The target is a peptidoglycan hydrolase-like protein with a peptidoglycan-binding domain, from Tissierellia.

Target sequence: MIYNNFNQEGETSAITEIQQYLRNISYSNPEIPRIDLSGAYDAQTKKAVENFQRFSGLPVTGRVDYSTWKAIVRENSLHLKSKEMPYKLPCRSFDFGNIKIGYSGDIVYVLKIMLNNFCRKYKNYKKIEINDKYDHETEEAVKEFQKISMLPVTGIVDKETWNTMVSIYSTCKLYDYK

Starting binder sequence: STDPVKAEIAEWKREIGILSKVLDRAEKSGKESKEYIGLVKLMISNLQKPVYSAEKFVELSDIMDAMN

Predicted structure:
Amino acid sequence: MIYNNFNQEGETSAITEIQQYLRNISYSNPEIPRIDLSGAYDAQTKKAVENFQRFSGLPVTGRVDYSTWKAIVRENSLHLKSKEMPYKLPCRSFDFGNIKIGYSGDIVYVLKIMLNNFCRKYKNYKKIEINDKYDHETEEAVKEFQKISMLPVTGIVDKETWNTMVSIYSTCKLYDYK
Amino acid sequence: STDPVKAEIAEWKREIGILSKVLDRAEKSGKESKEYIGLVKLMISNLQKPVYSAEKFVELSDIMDAMN
Repeated sequence: MIYNNFNQEGETSAITEIQQYLRNISYSNPEIPRIDLSGAYDAQTKKAVENFQRFSGLPVTGRVDYSTWKAIVRENSLHLKSKEMPYKLPCRSFDFGNIKIGYSGDIVYVLKIMLNNFCRKYKNYKKIEINDKYDHETEEAVKEFQKISMLPVTGIVDKETWNTMVSIYSTCKLYDYK
Repeated sequence: STDPVKAEIAEWKREIGILSKVLDRAEKSGKESKEYIGLVKLMISNLQKPVYSAEKFVELSDIMDAMN
């Protein structure tokens, strides 16, 4: 049964969304009770959250903190099994000089946003300021990326470094920081 | 508190805004490869997903706070 489940923006309300996630998870996990999409944070919803927290090794509070929210969203995503195909990575051969300190252009925005959004395995450097200029901070981040990726540690984004960055970015999930 | 979550949302929205302008310039130039344009589109999509999720969490948190 669906209660009026839309927020002021006309989107599915946050309560209804988490109820749907928990219901989806319950089809794969019998420890999670199957709940109605009531649109209210009711006793059945609180119980489902508690059981999810217990199963997941989280503090059993019956309250959805951000850690619990992220875990529920992740489990719902695993339940739905979204499949993304690898795709061919760009190569900028026409003007692919090495991107290095002193360079400016739109590709530097793209480079920096990738650098700031790699998953934790490939990001062991502080977030850098996003602008169109390849500066010392950018060079240091690229060196750390190259080191982790077993590339020559030059601080210069050559074709191999670029292709490696795009490949890894395409496989990393932004919300997976563990 | 939801303040750290809101700060993340703001940062992701800023990155989306930057990439949207990069995408617009790349498409209008006609000189960028399909693969580069596809990458920029993928990056925007990948940022929109955590924004949506985090905004829903903020909504839920506000509702739960209002219950008490």

Every structure and every effect on binding described here is a computed prediction, not a measurement.

Now, when it comes to E15Q, predicted binding stays about where it was. In the binder's first helix, glutamine lies against target I113 and I130 and hydrogen-bonds to N117, just as glutamate does, so the negative charge appears dispensable. The starting sequence remains the working design.

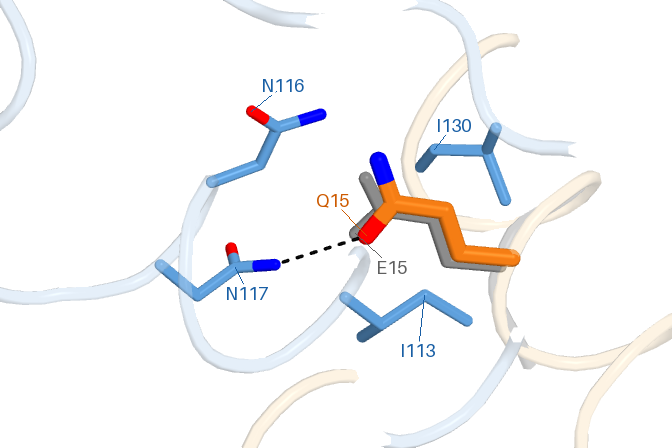
E15Q beside target I113, N116, N117 and I130, with the old side chain gray, the new one orange and target residues blue. The close-ups each come from a single predicted structure, whose polar contacts are dashed; the description keeps to bonds found in a majority of the models.

Against the working design, E15Q+R25K+E32A is predicted to leave affinity essentially unchanged, and is not kept. Q15 behaves as before. Further along the first helix, lysine preserves arginine's salt bridge to target D106, suggesting that either positive side chain serves. The binder's loop position 32 makes no lasting contact in either form.

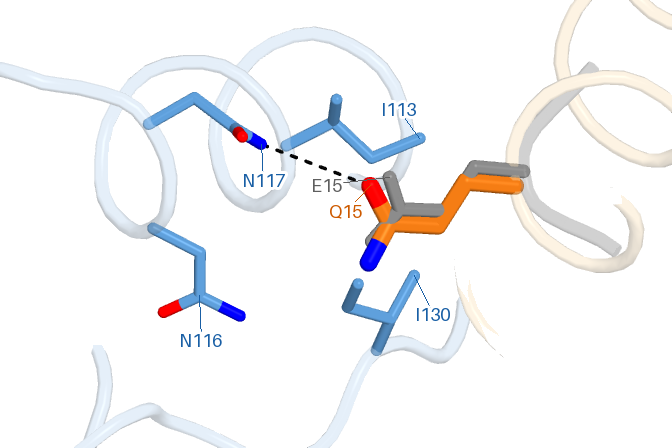
E15Q among target I113, N116, N117 and I130.

Modeling suggests that, upon S53G, the binder retains its affinity. This second-helix serine hydrogen-bonds to target W69 through both side chain and backbone. Glycine keeps only the backbone bond, which is apparently enough. The serine stays.

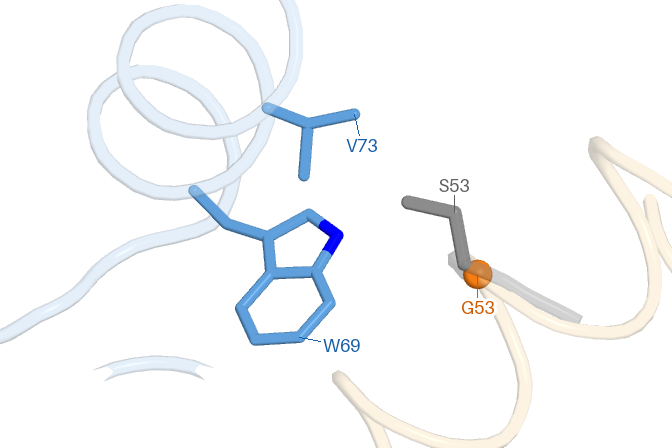
S53G near target W69 and V73.

With E8D, the modeled association seems to hold. The first-helix glutamate only grazes target Y66 and Y177, and the shorter aspartate has no regular partner. There is probably little here to lose, and the swap is not adopted.

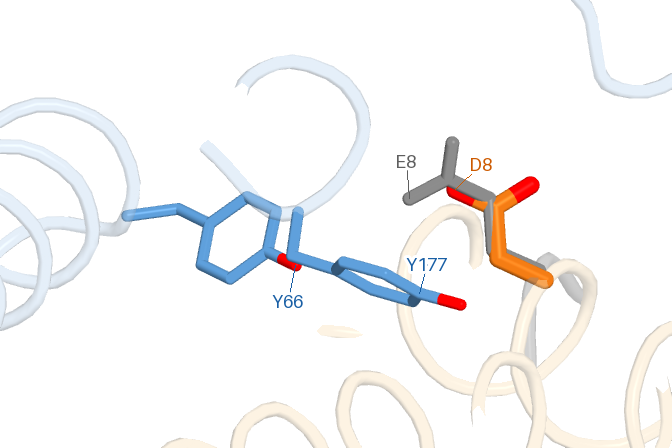
E8D with target Y66 and Y177.

If R25K+E35Q+F57A is applied, binding is expected to stay flat. K25 maintains the bridge to target D106, while in the second helix Q35 loosens the contact with target P90. Trimming F57 to alanine gives up target D65 but still meets Y66 and W69. Binder E15 loses its bond to N117, and binder L39 and L42 gain contact with Y169, so gains may offset losses. The working design stands.

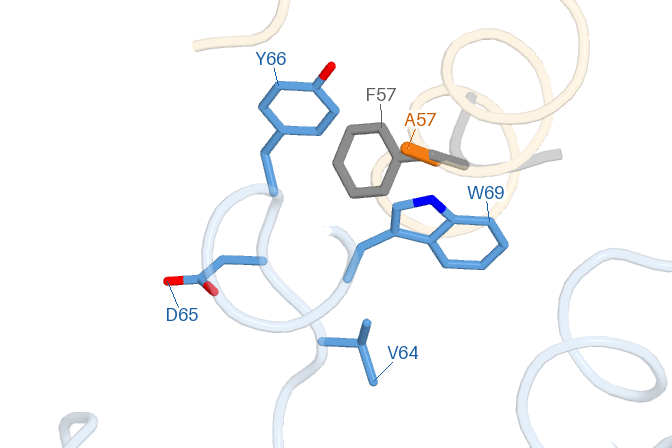
F57A facing target V64, D65, Y66 and W69.

Now, when it comes to E32F+S53N+F57L, predicted binding again hardly moves, and nothing is carried forward. F32 finds no partner from the loop. N53 loses the bonds to target W69, and L57 leaves the D65, Y66 and W69 surface. The contacts do not explain why so much can be shed at no evident cost.

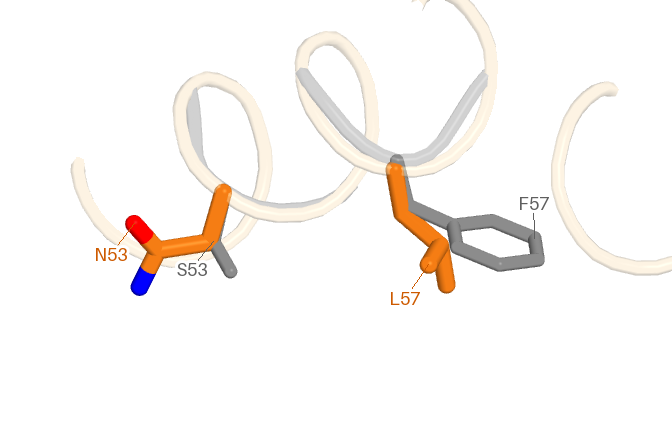
F57L and S53N, with the old binder laid onto the new pose and no target residue near enough to draw.

Against the working design, E35D+L47T+L60I is predicted to bind about equally well. All three swaps sit in the second helix. D35 still meets target P90, and position 47 remains marginal. I60 keeps leucine's contacts with target I15, I18, V64 and W69 and adds A14, as suits a similar hydrocarbon side chain. Binder E15 trades its N117 bond for a salt bridge to target R120. These swaps are set aside.

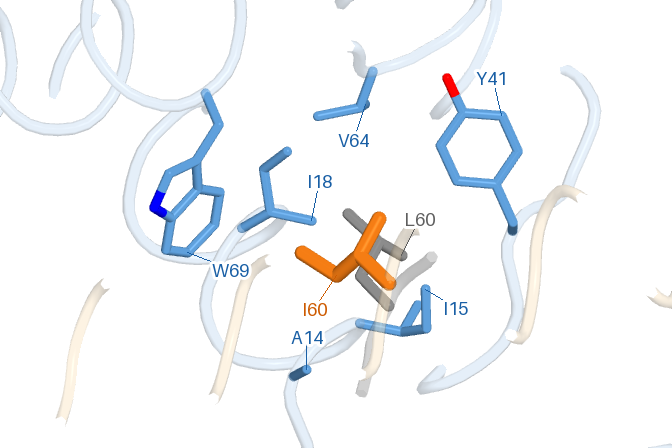
L60I among target A14, I15, I18, Y41, V64 and W69.

Modeling suggests that, upon L42F, the binder gains affinity. Midway along the second helix, leucine rests against target Y87 and S170, whereas phenylalanine meets L89, Y169 and S170. The larger ring plausibly fills this hydrophobic and aromatic patch more completely. Binder N46 also gains a hydrogen bond to target Y169, and binder K56 a salt bridge to E17. L42F enters the working design.

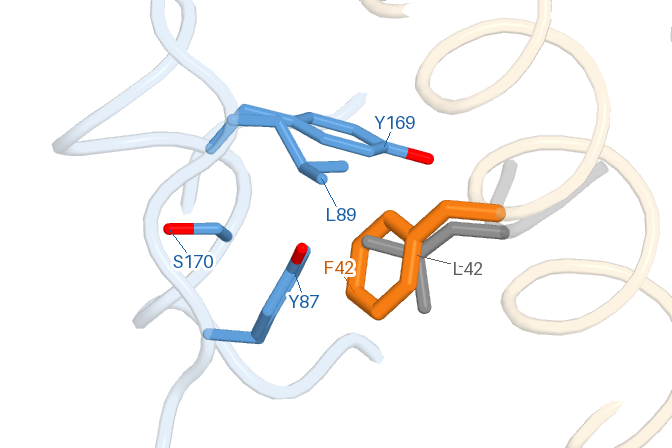
L42F with target Y87, L89, Y169 and S170.

With K49F, the modeled association seems to improve. The second-helix lysine forms a salt bridge with target E84, while phenylalanine instead settles against Y3, V73 and L174. Binder F42 also reaches target M85. Burying nonpolar surface probably repays more than the ion pair, which must compete with water. The working design now carries L42F+K49F.

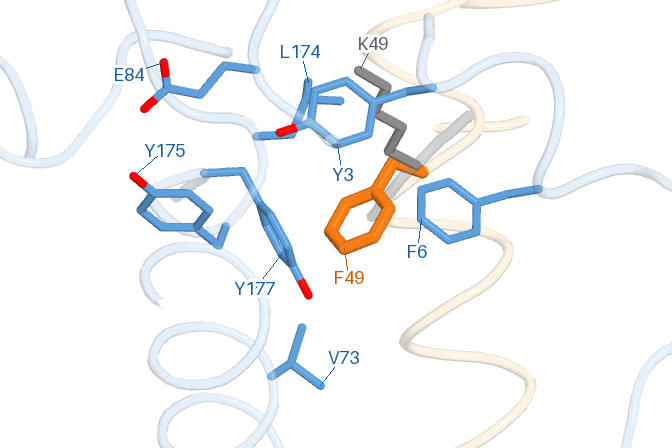
K49F amid target Y3, F6, V73, E84, L174, Y175 and Y177.

If E15A+R25E+S53A is applied, binding is expected to fall sharply, and the design is dropped. A15 still touches target I113 but cannot bond to N117. E25 replaces the salt bridge to target D106 with a like charge that scarcely makes contact. A53 keeps the backbone bond to W69 and meets Y175. The charge reversal is a reasonable suspect, since earlier designs tolerate losing the N117 bond or the serine hydroxyl, but it is not tested alone.

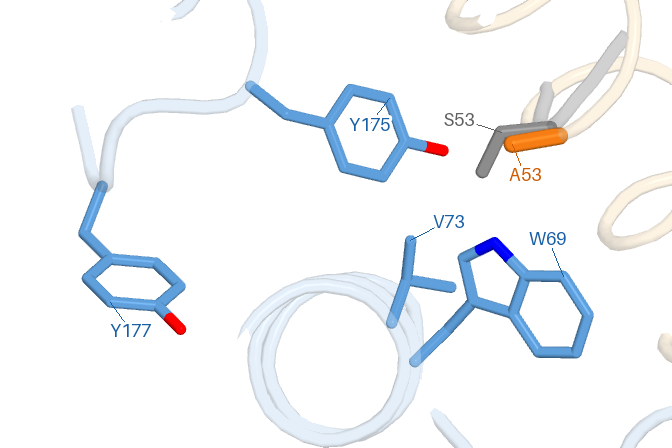
S53A beside target W69, V73, Y175 and Y177.

Now, when it comes to M64Q, predicted binding holds roughly level. Near the end of the second helix, methionine contacts target Y41 and R63. Glutamine leaves Y41, keeps R63 and lies against V64, hydrogen-bonding to its backbone. A polar bond seems a fair exchange for nonpolar contact here, and the working design keeps M64.

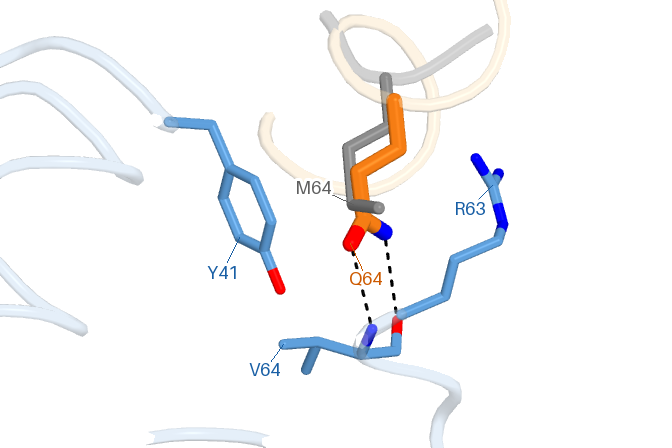
M64Q with target Y41, R63 and V64.

Against the working design, L19F is predicted to make a far poorer binder. The first-helix leucine rests on target I113, and phenylalanine spreads over Y109, V110 and I113. Yet binder E15 loses both I113 and its N117 bond, and binder R14 loses a hydrogen bond to the backbone of target I130. The ring probably crowds the site and displaces the helix, so touching more residues need not mean fitting better. L19 stays.

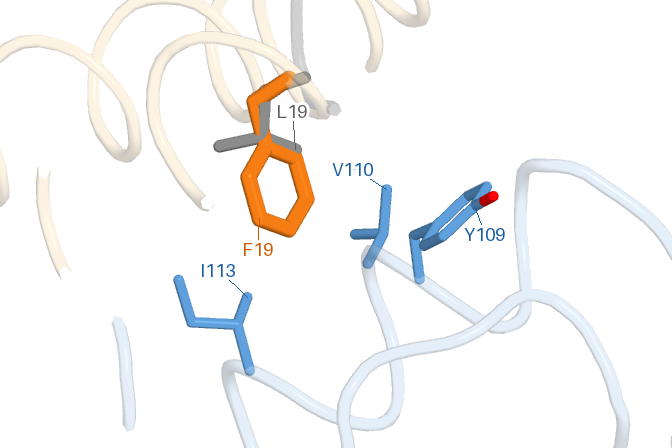
L19F against target Y109, V110 and I113.

Modeling suggests that, upon E15R+E32Q+M43T, the binder loses much of its affinity. R15 gives up target I113 and N117, touching I130 and bringing its positive charge near K127. Q32 loses a faint contact with target R92. In the second helix, M43 spans target V110, I113, M114 and Y169; threonine hydrogen-bonds to Y169 but no longer reaches V110 or M114. Repulsion and an underfilled hydrophobic site may both contribute. None of these swaps is kept.

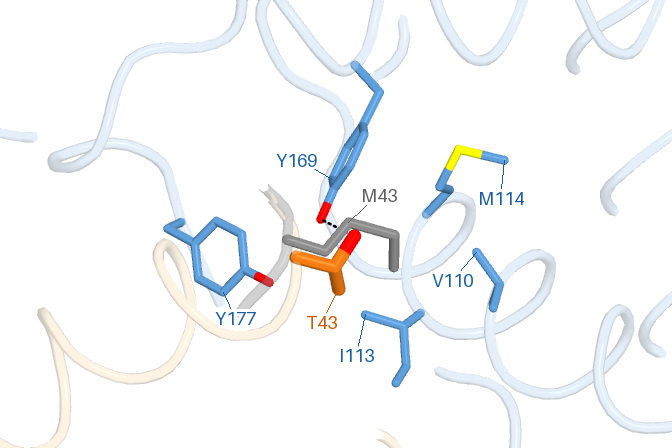
M43T with target V110, I113, M114, Y169 and Y177.

With E11R+M43V+K56M, the modeled association seems to deteriorate, leaving the working design as it is. Binder E11, in the first helix, only brushes target I130; arginine bonds to N117 but presses against the like-charged K127. V43 retains only Y169. In the second helix, M56 keeps lysine's contacts with target A14, E17 and W69 and adds S13, but loses the bond to the T12 backbone. As in the previous design, a shortened residue 43 accompanies an arginine near K127, so their effects cannot be separated.

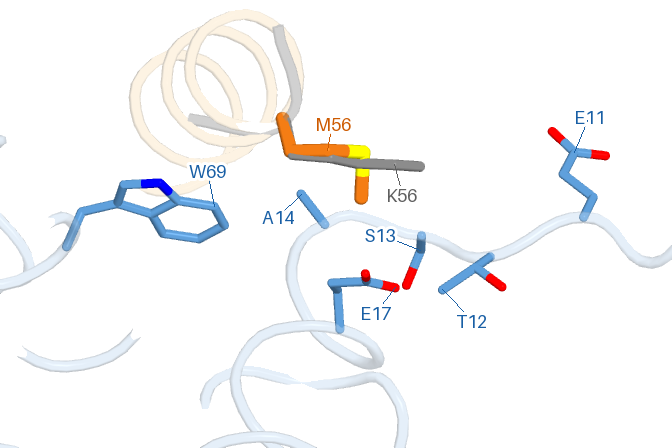
K56M among target E11, T12, S13, A14, E17 and W69.

If L60Y is applied, binding is expected to remain much the same. Tyrosine keeps leucine's contacts with target I15, V64 and W69 and extends to Y41. Meanwhile binder M67 loses Y41 and binder M64 loses R63. The ring seems to gain contact at its neighbors' expense, and L60 is retained.

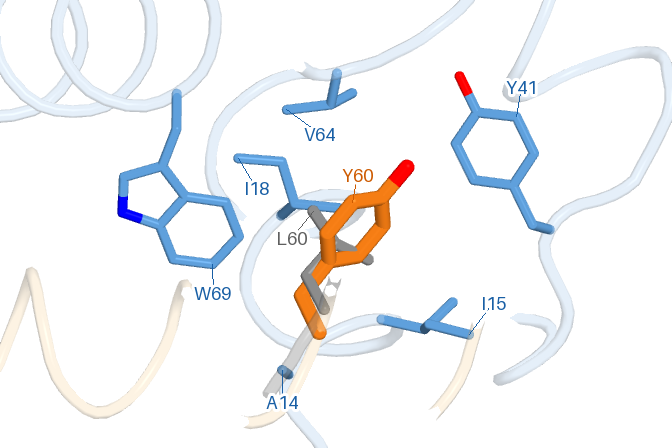
L60Y surrounded by target A14, I15, I18, Y41, V64 and W69.

Now, when it comes to E15Q+P50K+M64Q, predicted binding gets better, and all three swaps join the working design. Q15 keeps target I113 and the N117 bond and adds I130, while Q64 again bonds to the V64 backbone. In the second helix, P50 only skims target Y177; lysine lays its long chain against L174 and hydrogen-bonds to N117. Because E15Q and M64Q each change little alone, P50K is the likeliest contributor, though the gain may need the combination.

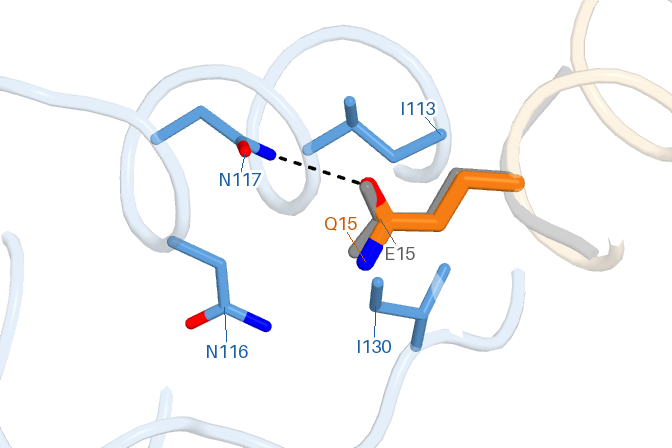
E15Q next to target I113, N116, N117 and I130.

The best design overall carries E15Q+L42F+K49F+P50K+M64Q. It is predicted to bind far better than the starting sequence, and its interface is modeled with confidence.

Final binder sequence: STDPVKAEIAEWKRQIGILSKVLDRAEKSGKESKEYIGLVKFMISNLQFKVYSAEKFVELSDIQDAMN

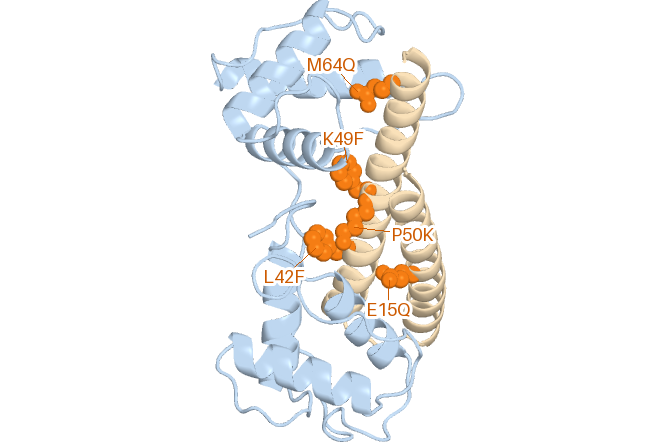
The whole final complex, with the target pale blue, the binder pale orange and the side chains that differ from the start as orange spheres.

For this target, the predictions favor hydrophobic side chains matched in size to their sites. The clearest gains come from phenylalanine at binder position 42, against target M85, Y169 and S170, and at 49, against L174. The target surface around V110 and I113 appears to prefer leucine at binder 19 and the long, flexible methionine at 43.

Around this core, the favored pattern is a positive residue at binder 25 for target D106, glutamine or glutamate at 15 for N117 and, with less certainty, lysine at 50 for N117 and L174. Binder S53, K56, F57 and L60 cover the region around target W69. Positions 53, 57 and 60 accept varied replacements, and 64 takes methionine or glutamine, with little predicted change.

The predictions weigh most clearly against phenylalanine at binder 19. On the evidence of combined swaps only, they also discourage an acid at 25, short side chains at 43, and arginine at 11 or 15, where it approaches target K127.